The target was a YCII-related domain-containing protein from Bacteroidota, whose sequence here may be one domain of a larger protein. The binder was a helical minibinder of 74 residues.

Target sequence: MFIIDLIYKVSAEEVDTFLEAHKKYLQENYDNGNFNVSGRKNPRIGGIILAKGNNRELIDHLISSDPFKINNIAAYQVTEFIPTKFAKEFSFFIS

Starting binder: DEIERLARIIREILRRASELSEAQRSTAEAIATLMEEKSGSLSESEREYLREVARRIIARYAPKAKGVEPLLRQ

Computed backbone of the complex, before any changes:
Amino acid sequence: MFIIDLIYKVSAEEVDTFLEAHKKYLQENYDNGNFNVSGRKNPRIGGIILAKGNNRELIDHLISSDPFKINNIAAYQVTEFIPTKFAKEFSFFIS
Amino acid sequence: DEIERLARIIREILRRASELSEAQRSTAEAIATLMEEKSGSLSESEREYLREVARRIIARYAPKAKGVEPLLRQ
């Protein structure tokens, strides 16, 4: 699995300009099974996307299609982790 | 090889579908390209994930690509 960590490079107002496009991008990737969950950081300095998979090149391609990446809204950090322990209900996100 | 079959089906969907968004096309192209060009260098677990993602994309996009259904039955 991957943690995709977004750090905003621009004001909240500029983030909001592209937010609807970003949400549509997120929804497509939920529907494809690429993304499990995403959310806004608190405080609102960025966001996190939790992604399925085990191939970094695919993750980098998915990021390249994000309107926030295309419009230089956010910087991206990607960490892969191996989920070895999890709540029972979380198992459908792992497999 | 199932990876080769799934990649061919994705390519036919891309050729036949008229209703896919630019993002949908770009994602499908990337997955097919990875399957075509990188399958030999991928681990078996990476290959299995690509098969899973490819099957989901095919299931979602095939209805938008006329005449592709016979290919899905192989």

The site comprised two helical stretches of the target, K24 to N32 and E57 to S65, along with the loop residues G33, N34 and K52 to N55. Every structure and effect on binding described here came from computation, not experiment. Each design was made from, and compared with, the best one so far, called the parent sequence.

The first design was K38T+R56Y, in the binder's second and third helices. The starting binder had no dependable placement on the target, so neither old residue had contacts to assign. From what the model said, the pair likely diminished binding. The variant found no dependable placement either, leaving no contacts to explain the result, and it was dropped.

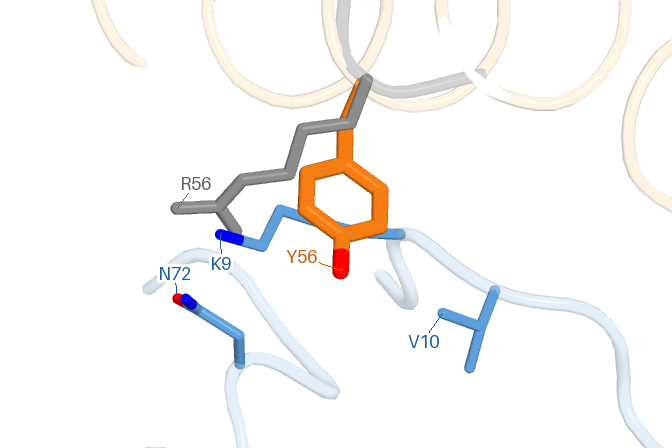
R56Y near target K9, V10 and N72, with the old binder laid onto the new pose, the old side chain gray, the new one orange and target residues blue. Each close-up shows one of several predicted models, with close polar atoms joined by dashes; the description keeps to bonds found in a majority of the models.

Next came L34F, at a leucine in the binder's second helix that likewise had no assignable partners. This variant was predicted to be a far stronger binder than the parent sequence. It settled onto the target, with F34 against target N55, E57, L58 and H61. A broad, rigid ring probably covered the leucine and its neighbors' side chains well enough to anchor the complex. L34F was carried forward.

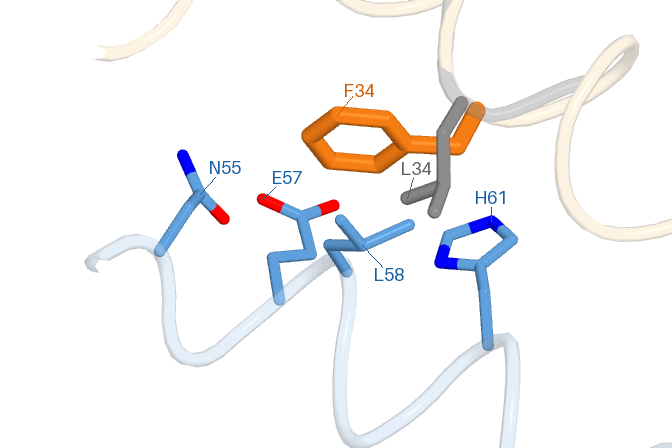
L34F with target N55, E57, L58 and H61, the old binder laid onto the new pose.

K38A shortened a binder lysine, one helical turn from F34, that lay against target E57 and formed a salt bridge with it. With this edit, predicted binding came out weaker than for the parent sequence. A38 kept no lasting contact, presumably because a methyl group offers neither reach nor charge. The lysine stayed.

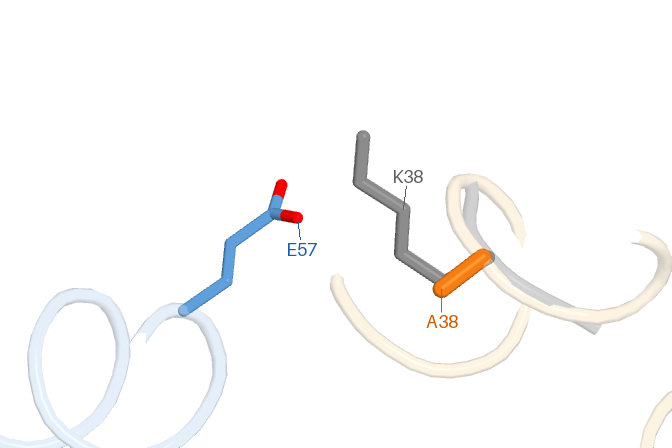
K38A with target E57.

A30R+K38V changed that lysine again, along with a binder alanine that only grazed target H61 and S65. For this variant, binding was expected to be far weaker than the parent sequence's. The binder lost its defined placement, and the pair was discarded. Valine could not have kept the salt bridge, and arginine may have crowded the target helix, but the two effects could not be separated.

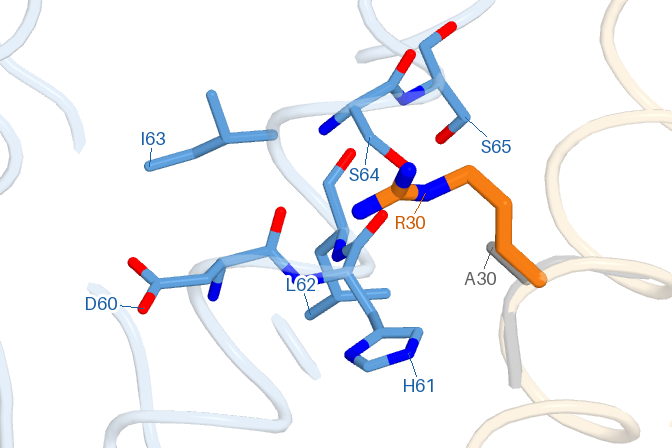
A30R with target residues D60 through S65, the variant laid onto the earlier design's pose.

In I31Y+R60K, the binder's I31 had rested on target L62, while its R60, in the third helix, had lain against target D31 and formed salt bridges with both D31 and E28. According to the model, the pair likely diminished binding greatly. No reliable complex emerged, and the design was set aside. Tyrosine was the more drastic change, since lysine preserves the charge, though this design alone could not apportion the loss.

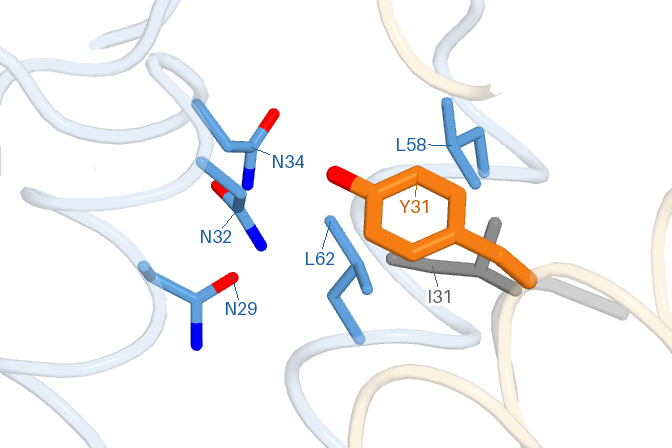
I31Y with target N29, N32, N34, L58 and L62.

I31A trimmed the same binder isoleucine, which sat on target L62, to a methyl group. This variant was a far weaker predicted binder than the parent sequence, again without a settled placement. The isoleucine's nonpolar bulk probably filled space at the interface or steadied the binder's own helices. It was retained.

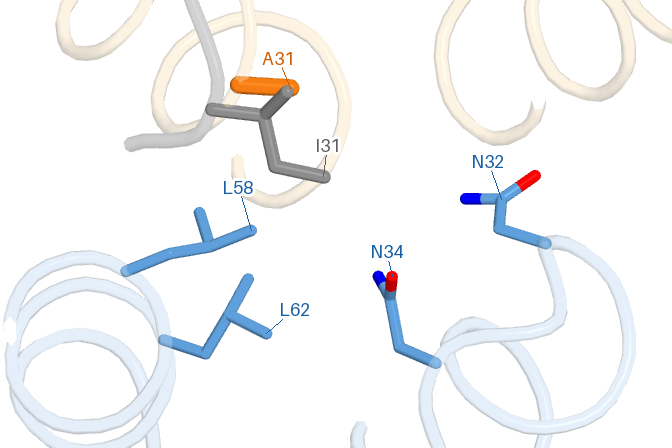
I31A with target N32, N34, L58 and L62.

R56Y+Y61W altered the binder's third helix. R56 had leaned on target N32, close to the like charge of target K52, and Y61 had hydrogen-bonded to target E28. With these edits, computed binding came out far weaker than for the parent sequence. The model could no longer place the binder with confidence, so any relief of charge repulsion was apparently outweighed. Either bulky ring might have fitted poorly, and neither was kept.

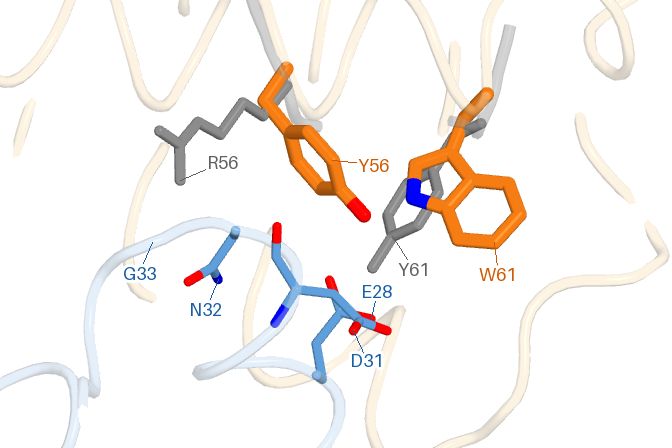
R56Y+Y61W with target E28, D31, N32 and G33.

S39V+V53M replaced a binder serine with no steady partner on the target and a valine in the third helix that brushed target N32 and N34. For this variant, the model pointed to weaker binding than the parent sequence's. V39 still made no lasting contact, while M53 reached target N34 and L58. Elsewhere, binder S45, R56 and R60 gained hydrogen bonds, but T27 left target E28, and the side chains of binder E37 and S45 lost bonds to target H61 and N54. The longer methionine may have nudged the interface, although S39V could also have contributed. Both edits were dropped.

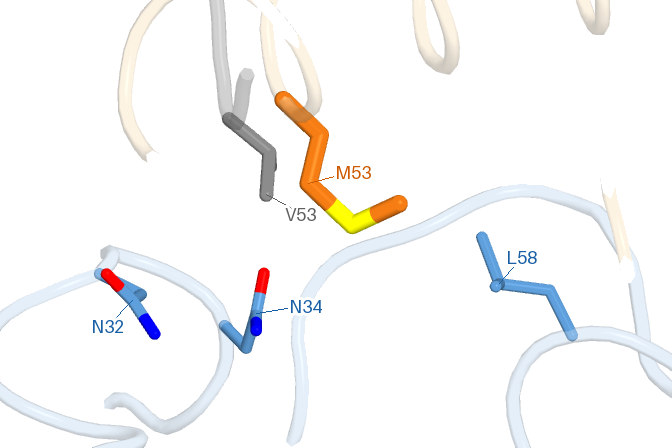
V53M with target N32, N34 and L58.

K38H+V53L exchanged the binder lysine paired with target E57 and the valine at the edge of target N32 and N34. From what the model said, the pair likely had little effect on binding. H38 only skimmed target E57 and H61, whereas L53 nestled against both asparagines. Binder A30 also met target H61, and binder S45 and R56 gained hydrogen bonds to target N54 and N32. These gains may have offset the missing salt bridge. The parent sequence was unchanged.

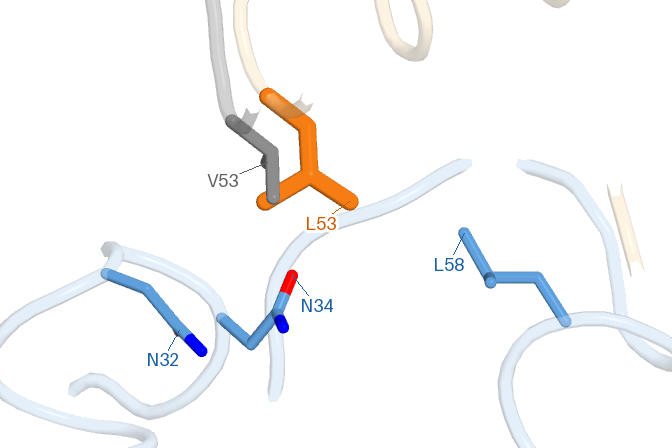
V53L with target N32, N34 and L58.

R60K was then made alone, at the binder arginine that bridged target E28 and D31 and pressed against D31. This variant was predicted to be a stronger binder than the parent sequence. K60 kept both salt bridges but no longer packed on D31, so the contacts did not explain the gain. The result did suggest that I31Y had caused the earlier loss with I31Y+R60K. R60K joined L34F in the parent sequence.

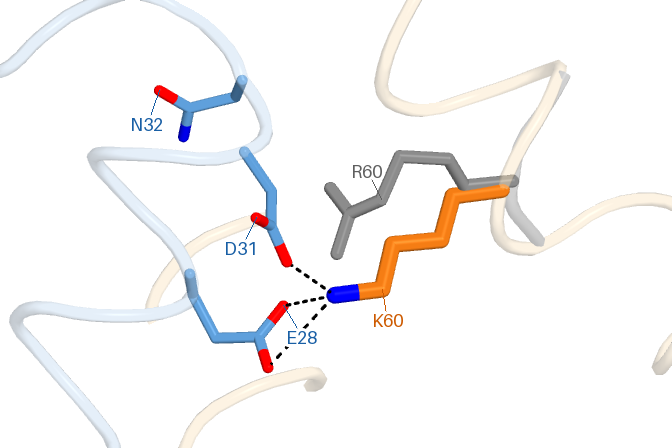
R60K with target E28, D31 and N32.

F34D+E46N replaced the binder ring that covered target N55, E57, L58 and H61, and a glutamate in the third helix that touched and hydrogen-bonded to target N55. With this pair, modelled binding came out far weaker than for the parent sequence. The complex became undefined, and the edits were rejected. Aspartate would remove the aromatic surface and put a negative charge beside target E57, a plausible cause, though E46N was never tested separately.

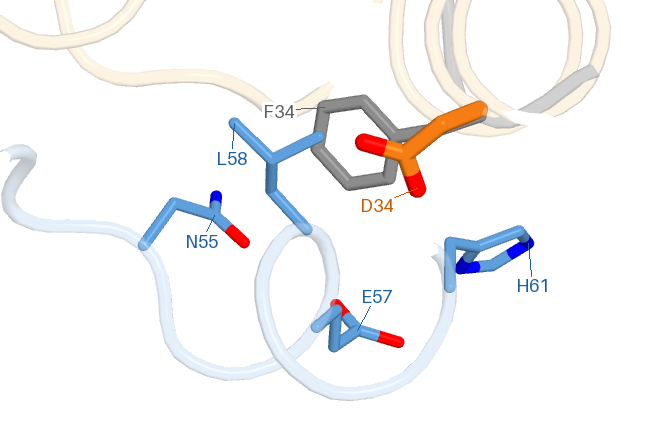
F34D with target N55, E57, L58 and H61, the variant laid onto the earlier design's pose.

R56M changed the binder arginine that now lay across target N32 and G33. For this variant, expected binding was far weaker than the parent sequence's. M56 still touched N32 but no longer G33. Arginine's length and polar tip probably suited the exposed backbone at this helix end better than a nonpolar chain did. R56 stayed.

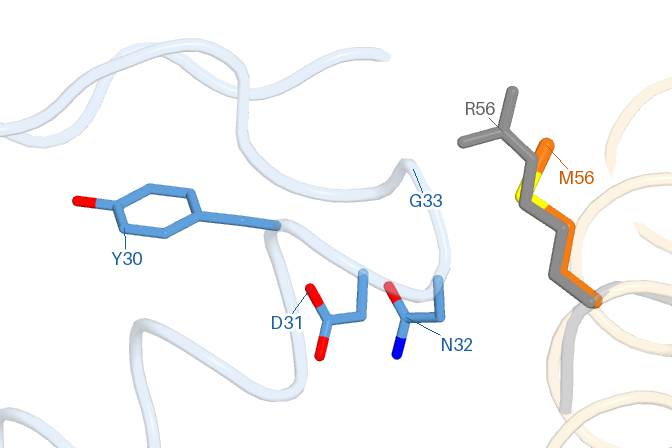
R56M with target Y30, D31, N32 and G33.

V53N put an amide in place of the binder valine, which by now rested on target N32. The model indicated that this edit likely diminished binding sharply. Yet N53 hydrogen-bonded to target N34 and the backbone of N32, and binder K60 gained packing on target D31. Those bonds may not have repaid the cost of stripping water from the amide, and asparagine is also a poor helix former. The valine remained.

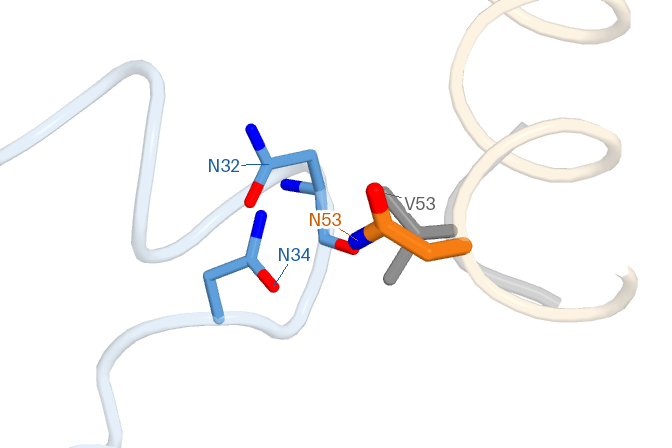
V53N with target N32 and N34.

A30S+Y61K involved the binder alanine lightly touching target H61 and S65 and the tyrosine bonded to target E28. This variant was essentially no different from the parent sequence in predicted binding. S30 made only glancing contact with target H61, S64 and S65. K61 formed a salt bridge with target E28 while binder K60 lost its own, so one lysine seemingly just displaced the other. The pair was not adopted.

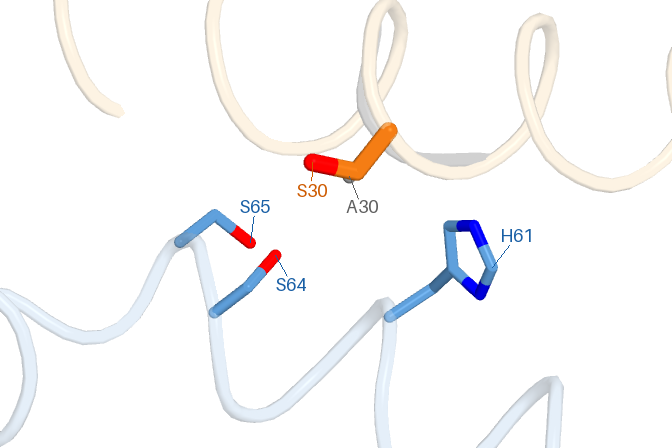
A30S with target H61, S64 and S65.

T27N+R51E changed a threonine in the binder's second helix that lay against target E28, and an arginine in the third with no persistent target contact. With these edits, predicted binding came out stronger than for the parent sequence. N27 stayed against E28 and added a hydrogen bond to target N32, while E51 remained out of contact. The backbone of binder A30 gained a hydrogen bond to target H61, that of S45 to target N54, and binder Y49 bonded to the backbone of target G33. In exchange, binder I31, F34 and E37 lost their contacts with target L62, N55 and H61, respectively. The new amide may have helped reseat the helices, but the charge reversal could also have mattered. Both edits were carried forward.

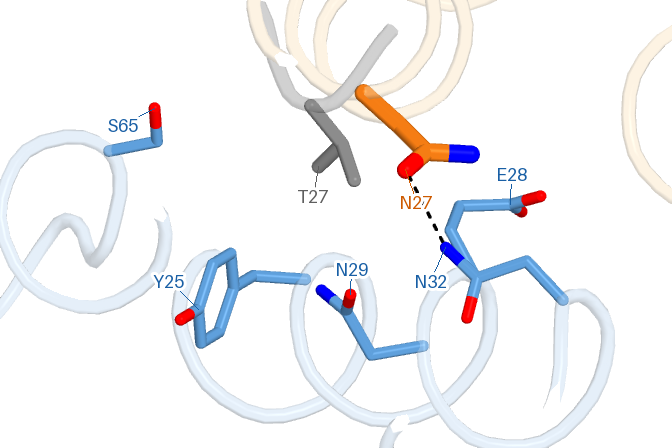
T27N with target Y25, E28, N29, N32 and S65.

Y61I removed the binder hydroxyl that hydrogen-bonded to target E28. For this variant, binding was expected to be on par with the parent sequence's. I61 made no steady contact, binder N27 gained a hydrogen bond to target N29, and the backbone of binder S45 lost its bond to target N54. The tyrosine's bond thus appeared dispensable or easily compensated. The edit was not kept.

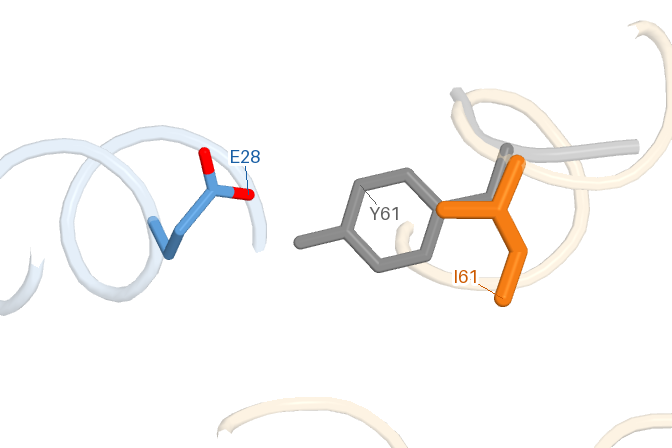
Y61I with target E28.

A30Q+F34Y enlarged the binder alanine whose backbone bonded to target H61 and added a hydroxyl to the ring lying on target E57, L58 and H61. From what the model said, the pair likely diminished binding by a wide margin. Locally, contacts multiplied: Q30 packed against target H61 and L62 and hydrogen-bonded to H61 and S65, while Y34 kept the ring's contacts and bonded to target N55 and E57. But the binder shifted, and its S45 and E46 lost their hydrogen bonds to target N54 and N55. The added bulk may have pried the third helix from that loop, with neither edit isolated as the cause. The design was discarded.

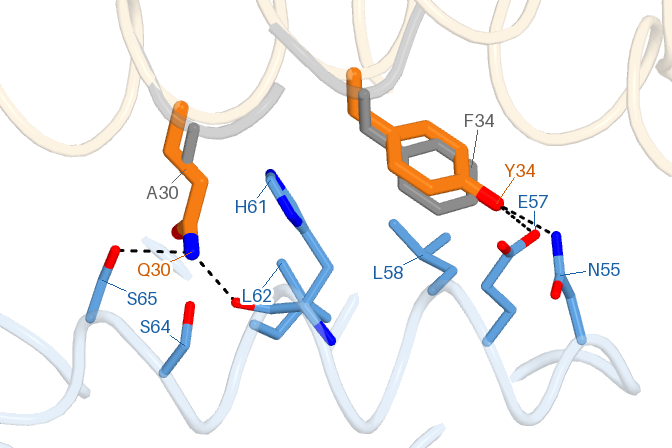
A30Q+F34Y with target N55, E57, L58, H61, L62, S64 and S65.

The best design overall was L34F+R60K+T27N+R51E. It had a confidently modelled interface and was predicted to bind far more strongly than the starting binder.

Final binder: DEIERLARIIREILRRASELSEAQRSNAEAIATFMEEKSGSLSESEREYLEEVARRIIAKYAPKAKGVEPLLRQ

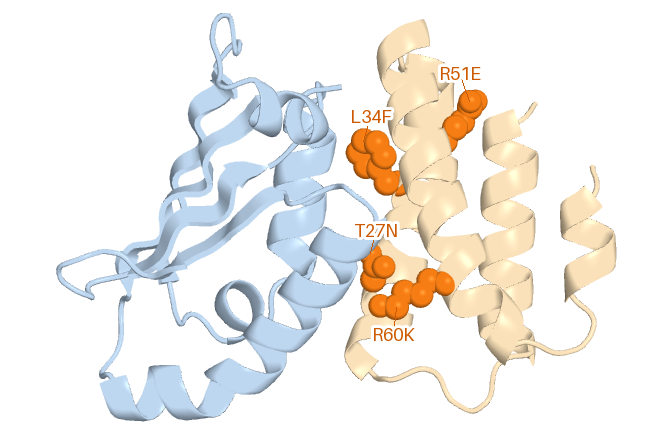
The whole final complex, with the target pale blue, the binder pale orange and the side chains that differ from the start as orange spheres.

On the binder's second helix, the predictions favored phenylalanine at 34, against target E57, L58 and H61, with lysine at 38 pairing with target E57. They favored isoleucine at 31, although its contact with target L62 did not persist, and a small residue at 30. Asparagine at 27, bonded to target N32, was favored in company with glutamate at 51.

On the third helix, they favored a modest nonpolar side chain at 53 beside target N32 and N34, arginine at 56 over target N32 and G33, and lysine at 60 between target E28 and D31. Binder S45, E46 and Y49 held the target's loops, though none was tested alone. Binder position 61 tolerated both isoleucine and, alongside A30S, lysine.

The predictions disfavored alanine at binder positions 31 and 38, asparagine at 53 and methionine at 56. On the less certain evidence of paired edits, they also disfavored tyrosine at 31, long side chains at 30, and aspartate or tyrosine at 34. Extra hydrogen bonds were no guarantee of better predicted binding, especially when they replaced nonpolar packing or came with a shift away from the target's N54 and N55.